Substitutions in a minibinder against Streptococcus MraZ

The surface this binder covered on the cell division protein MraZ was mostly helical, a patch of small and hydrophobic side chains with charged residues around it. The binder, 67 residues long, lay across it using its first and third helices. All structures and binding effects described here were computed predictions, and none was measured.

Target sequence: MTGFWEDMRERIIANQQAKLDDAAYNERLDNIGKAATALLEAGIDEERTKALLQKHWDLRPSEAQDFIDFVYKYVLKTKKEK

Starting binder sequence: SSDEEAKRLKKAIKKNLAGVISDDEVEASLSKASSGLSGEDEIDALLDAAQKLFDKMNEKKRAKKKQ

Structure prediction before any mutation:
Amino acid sequence: MTGFWEDMRERIIANQQAKLDDAAYNERLDNIGKAATALLEAGIDEERTKALLQKHWDLRPSEAQDFIDFVYKYVLKTKKEK
Amino acid sequence: SSDEEAKRLKKAIKKNLAGVISDDEVEASLSKASSGLSGEDEIDALLDAAQKLFDKMNEKKRAKKKQ
């Protein structure tokens, strides 16, 4: 009885979790990008920005640096209107 | 100075939320979170508040798409 119900719940939760994970993952990426943009626009240097991103979003150093690199690349490159 | 950094950070956060959350609401949230703090503690508090504001923005965007 418990095993059948747990199997059924696991399938439903896994399917819903996959969809939620996609949306939540994209929102998380957007939030981190906005945070990095704000910090760099404020004049906070890359080392401090990297530390703050790691602290607040539990990022690895390389992940935090990837976000900083993306912000420089996209902010500098995406001046053009659609 | 760290005071100027915090001032600029508040401004940049407001810019990132413009059009979704009012400037008054953003300013109130940032000021409340960073009240009585300075230096790195102020920066940390501003980022914590910004994280909550970004979550609120995402909630508003989700509600709009369901219409």

Each candidate was made from the running best and compared with it, beginning with the starting binder.

1. Once the binder's phenylalanine 54 was changed to lysine, predicted affinity was lower, and the starting design stayed. The ring, on the third helix, had rested against the target's Asn31, Lys34 and Ala35, whereas lysine reached only Asn31. The binder's Met57 also left Lys34, and its Asn58 lost a hydrogen bond to Asn31. A flexible, charged chain was probably a poor replacement for a broad hydrophobic face.

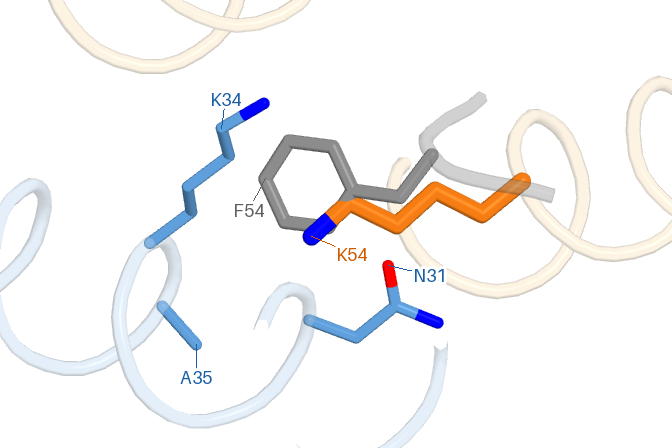
Phenylalanine 54 to lysine beside the target's Asn31, Lys34 and Ala35, with the old side chain gray, the new one orange and target residues blue. The close-ups each come from a single predicted structure, whose polar contacts are dashed; the description keeps to bonds found in a majority of the models.

2. Following leucine 47 to valine, the target was predicted to be bound better, and this candidate became the running best. Leucine, on the third helix, had touched the target's Leu39, Leu52 and His56. Valine kept them all and added Trp57. A shorter side chain gaining a neighbor suggested that it let the helix settle more snugly against this largely hydrophobic cluster.

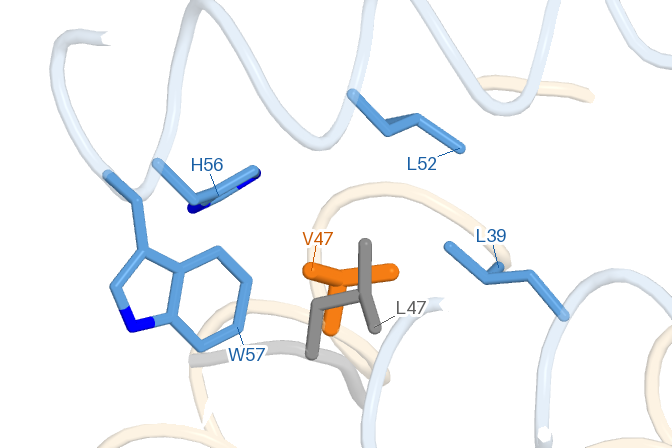
Leucine 47 to valine, with the target's Leu39, Leu52, His56 and Trp57.

3. Aspartate 44 to asparagine was likely a wash for predicted binding and was not kept. The third-helix aspartate had formed a salt bridge with the target's Lys55 and a hydrogen bond with His56, and the neutral amide hydrogen bonded to both. Elsewhere, the binder's Arg8 gained a hydrogen bond to the backbone of target Ala42, while Val47 slipped off target Leu39. The negative charge seemed dispensable when polar contacts remained.

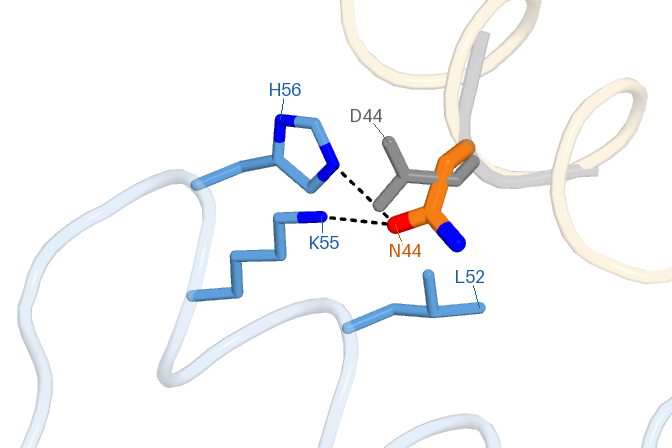
Aspartate 44 to asparagine, with the target's Leu52, Lys55 and His56.

4. With serine 1 to aspartate and asparagine 58 to arginine in the sequence, computed affinity was lower, so both were dropped. Position 1, in the terminal loop, had no lasting target contact either way. On the third helix, Arg58 still lay against the target's Glu27 but lost asparagine's hydrogen bond to Asn31, and the binder's Asn16 lost its bond to the backbone of target Lys34. Those losses may have mattered, though neither substitution was tested alone.

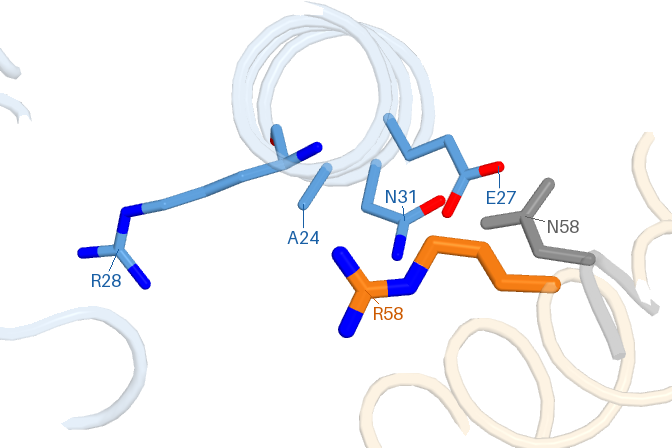
Asparagine 58 to arginine, with the target's Ala24, Glu27, Arg28 and Asn31.

5. After glutamine 51 to tryptophan, modelled binding was worse, and the glutamine stayed. Both residues, midway along the third helix, hydrogen bonded to the backbone of the target's His56 and leaned on Trp57. The binder's Asp48 and Arg62 gained packing against target His56 and Glu27, respectively, but Asn16 again lost its backbone bond. The large ring may have nudged the binder out of position, although the contacts gave no clear explanation.

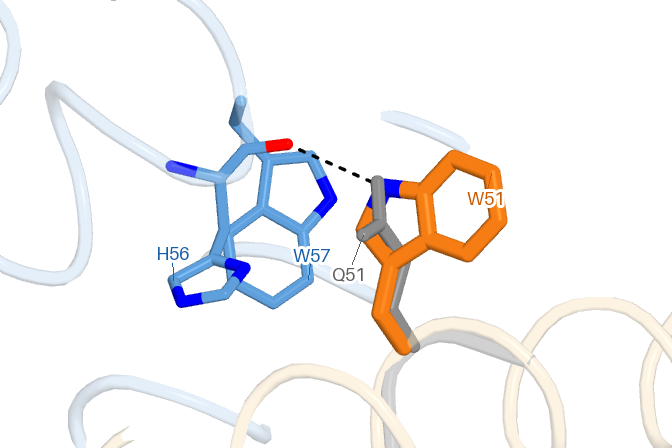
Glutamine 51 to tryptophan, with the target's His56 and Trp57.

6. Leucine 9 to phenylalanine with aspartate 44 to glutamate was likely a wash in the prediction, and neither went forward. On the first helix, Phe9 kept the target's Ala38 and Leu39 but lost Ala42. Glu44 retained the salt bridge to target Lys55 without the hydrogen bond to His56. The binder's Ile13 picked up Ala38, while Val47 lost Leu39 and Asp55 lost its bond to target Asn31. The larger side chains appeared to reshuffle contacts for no net benefit.

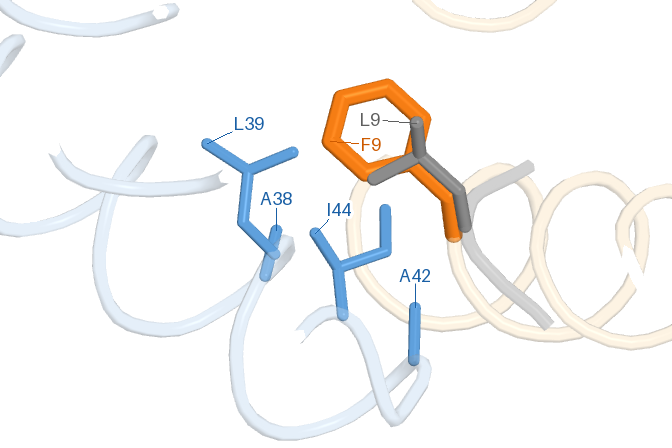
Leucine 9 to phenylalanine, with the target's Ala38, Leu39, Ala42 and Ile44.

7. Once glutamate 5 to leucine and aspartate 44 to lysine were in, predicted affinity was far lower, and the candidate was discarded. It could not be placed reliably on the target. Glu5, on the first helix, had touched the target's Ile44 and paired with Arg48, while Asp44 had paired with Lys55. Removing both acids and putting a positive charge opposite Lys55 plausibly spoiled the electrostatic match, but the blame could not be divided.

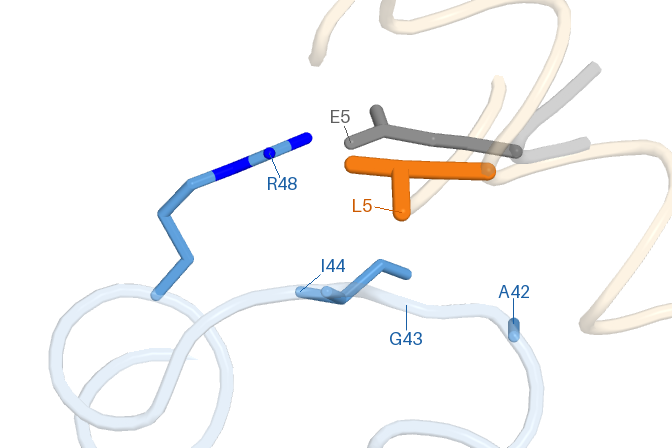
Glutamate 5 to leucine, laid onto the earlier design's pose, with the target's Ala42, Gly43, Ile44 and Arg48.

8. Following asparagine 16 to glutamine and lysine 60 to arginine, the target was predicted to be bound better, and both entered the new running best. Gln16, on the first helix, gave up the hydrogen bond to the backbone of target Lys34 but still lay against that residue and now reached Thr37. The binder's Arg8 gained a bond to the Ala42 backbone. Position 60, on the third helix, made no persistent target contact before or after. Glutamine's extra reach was a reasonable explanation, but a contribution from Arg60 could not be excluded.

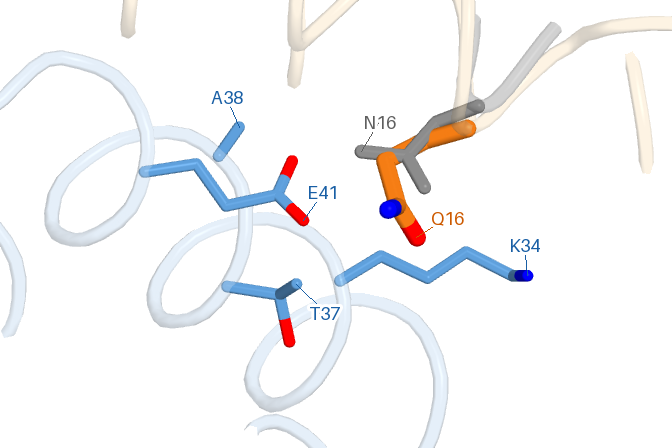
Asparagine 16 to glutamine, with the target's Lys34, Thr37, Ala38 and Glu41.

9. Phenylalanine 54 to isoleucine was likely a setback for predicted binding and was not adopted. Like lysine, isoleucine touched the target's Asn31 but missed Lys34 and Ala35, and the binder's Asp55 lost its hydrogen bond to Asn31. Hydrophobicity alone seemed insufficient here, presumably because a compact branched chain could not span the surface the ring covered.

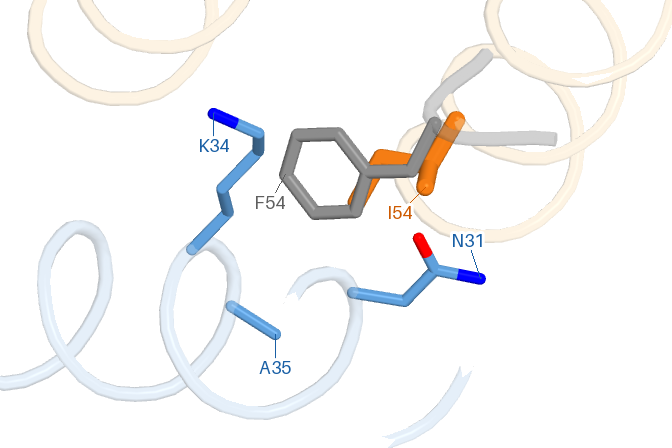
Phenylalanine 54 to isoleucine, with the target's Asn31, Lys34 and Ala35.

10. With arginine 62 changed to tyrosine, computed affinity was lower, so arginine remained. Near the end of the third helix, it had formed a salt bridge with the target's Glu27. Tyrosine hydrogen bonded to that glutamate and rested against it, but a neutral partner apparently could not replace the attraction between opposite charges.

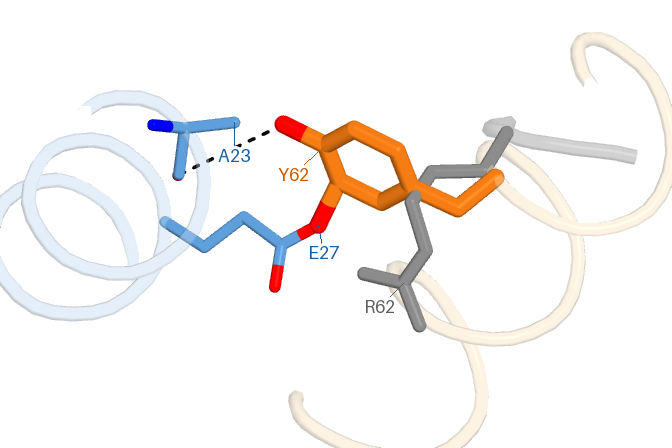
Arginine 62 to tyrosine, with the target's Ala23 and Glu27.

11. After isoleucine 13 to valine and phenylalanine 54 to aspartate, the target was predicted to be bound worse, and both were set aside. Position 13, on the first helix, only grazed the target's Ala38 either way. Asp54 kept just Asn31, and the binder's Lys61 came near the like-charged target Lys34. Gln16 bonded to the Lys34 backbone but left Thr37, while Leu9 lost Ala42 and Asp55 lost its bond to Asn31. Given the earlier results at position 54, the missing ring was the likelier cause.

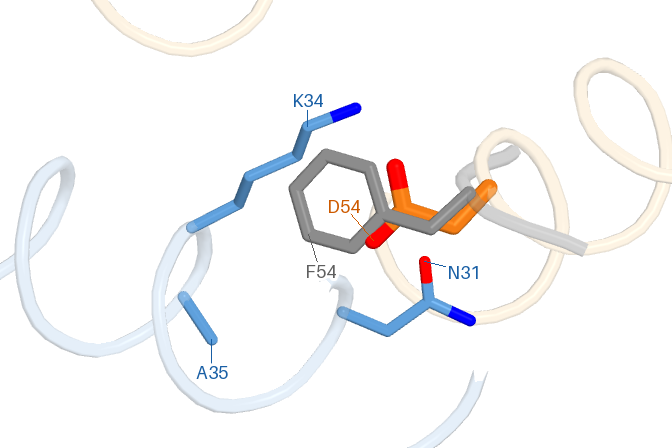
Phenylalanine 54 to aspartate, with the target's Asn31, Lys34 and Ala35.

12. Arginine 8 to serine was likely neutral for predicted binding, and the running best stood. Serine, on the first helix, still touched the target's Ala42 but lacked arginine's hydrogen bond to its backbone. That bond, at the rim of the interface where water could compete for it, probably contributed little.

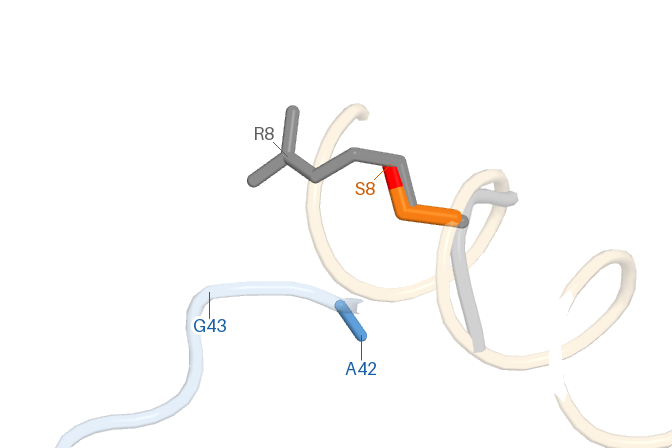
Arginine 8 to serine, with the target's Ala42 and Gly43.

13. Once aspartate 55 to serine and methionine 57 to tyrosine were in, predicted affinity was essentially unchanged, and neither was retained. On the third helix, Ser55 only brushed the target's Asn31, to which aspartate had hydrogen bonded. Tyr57 lay against target Lys34 as methionine had. Either both substitutions were harmless or their effects offset each other.

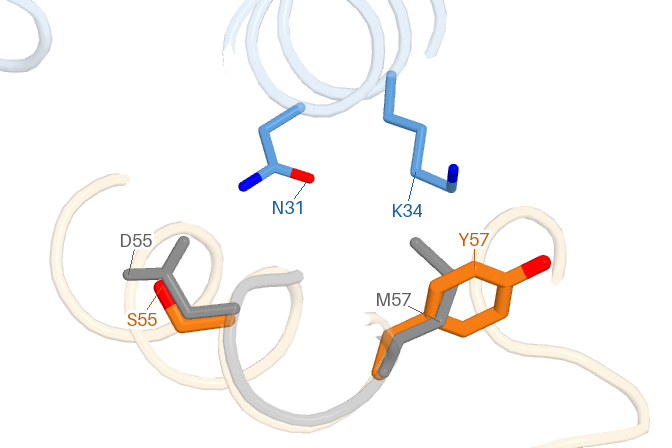
Aspartate 55 to serine and methionine 57 to tyrosine, with the target's Asn31 and Lys34.

14. Following glutamine 16 to tryptophan and arginine 62 to asparagine, modelled binding was far worse, and the pair was rejected. No trustworthy bound arrangement emerged. Gln16 had fitted against the target's Lys34 and Thr37, where tryptophan may have been too bulky, and asparagine could not reproduce the salt bridge to Glu27. Either substitution, or both, could have been responsible.

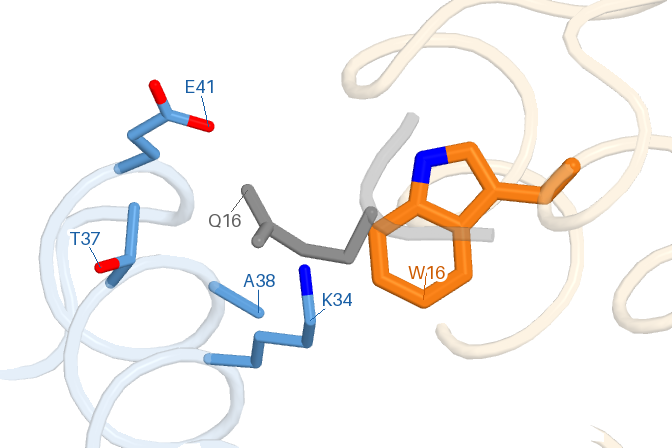
Glutamine 16 to tryptophan, laid onto the earlier design's pose, with the target's Lys34, Thr37, Ala38 and Glu41.

15. Asparagine 58 to tryptophan was likely a wash by prediction, so asparagine stayed. Tryptophan preserved the packing against the target's Glu27 and the hydrogen bond to Asn31, and also reached Asp30. The site evidently had room for bulk, but extra contact with an acidic surface seemed to earn nothing.

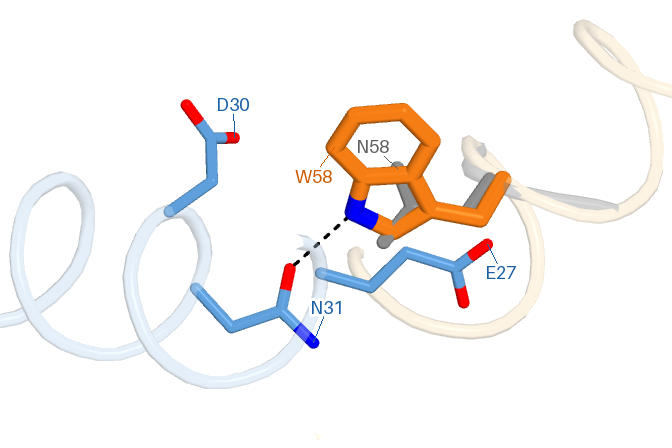
Asparagine 58 to tryptophan, with the target's Glu27, Asp30 and Asn31.

16. With asparagine 58 to aspartate and arginine 62 to valine in the sequence, predicted affinity was lower, and neither was kept. Asp58 still hydrogen bonded to the target's Asn31 but set a negative charge against Glu27, while Val62 lost steady contact with the target. The binder's Gln51 gained packing on target His56, and Asp55 lost its bond to Asn31. Together, the substitutions probably turned attraction to Glu27 into repulsion.

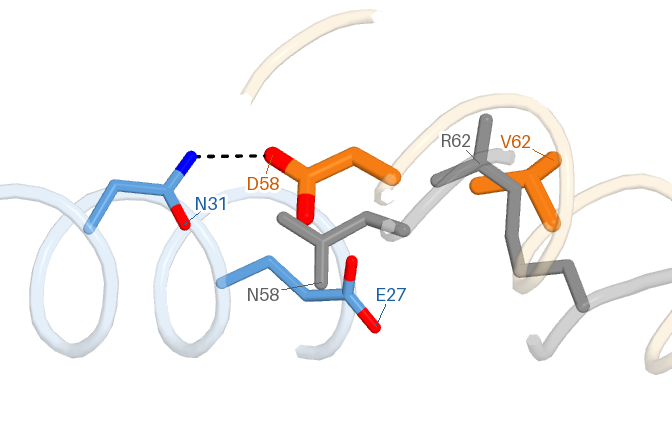
Asparagine 58 to aspartate and arginine 62 to valine, with the target's Glu27 and Asn31.

17. After arginine 8 to phenylalanine and aspartate 44 to glutamate, the target was predicted to be bound about as well as by the running best, which stayed in place. Phe8 touched the target's Ala42 without the backbone hydrogen bond. Glu44 kept the salt bridge to Lys55 but lost the bond to His56, against which the binder's Gln51 now rested. As before, both positions appeared forgiving of such changes.

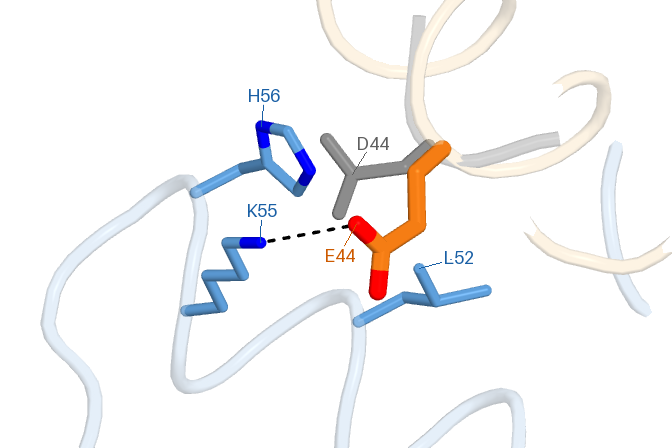
Aspartate 44 to glutamate, with the target's Leu52, Lys55 and His56.

The best design overall was candidate 8, carrying leucine 47 to valine, asparagine 16 to glutamine and lysine 60 to arginine. It was predicted to bind far better than the starting design, and its interface was modelled with confidence.

Final binder sequence: SSDEEAKRLKKAIKKQLAGVISDDEVEASLSKASSGLSGEDEIDALVDAAQKLFDKMNERKRAKKKQ

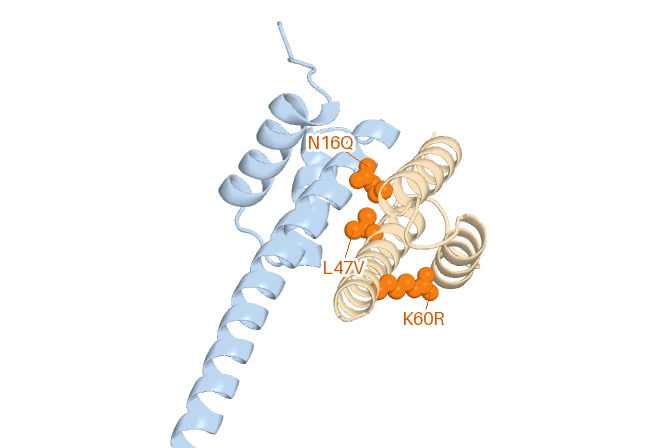
The whole final complex, with the target pale blue, the binder pale orange and the side chains that differ from the start as orange spheres.

For this target, the predictions favored a close-fitting hydrophobic center with matched charges around it. That meant phenylalanine at binder position 54, spanning the target's Asn31, Lys34 and Ala35, and a compact valine at 47 against Leu39, Leu52, His56 and Trp57, with the binder's Leu9 and Ala12 covering target Ala38. Glutamine was preferred to tryptophan at 51, and glutamine at 16 was favored, though only tested together with Arg60.

Around the edge, the predictions favored arginine at 62 opposite the target's Glu27, an acid or amide at 44 facing Lys55, and a neutral hydrogen-bonding residue at 58 beside Asn31. The best design also kept Glu5 and Glu40 paired with target Arg48, and Lys15 with Glu41. Position 8 tolerated very different side chains, and 55 and 57 tolerated a joint change. The clearest things to avoid were losing the ring at 54 or the positive charge at 62. Paired substitutions also argued, less directly, against lysine at 44, leucine at 5, tryptophan at 16 and a charged residue at 58.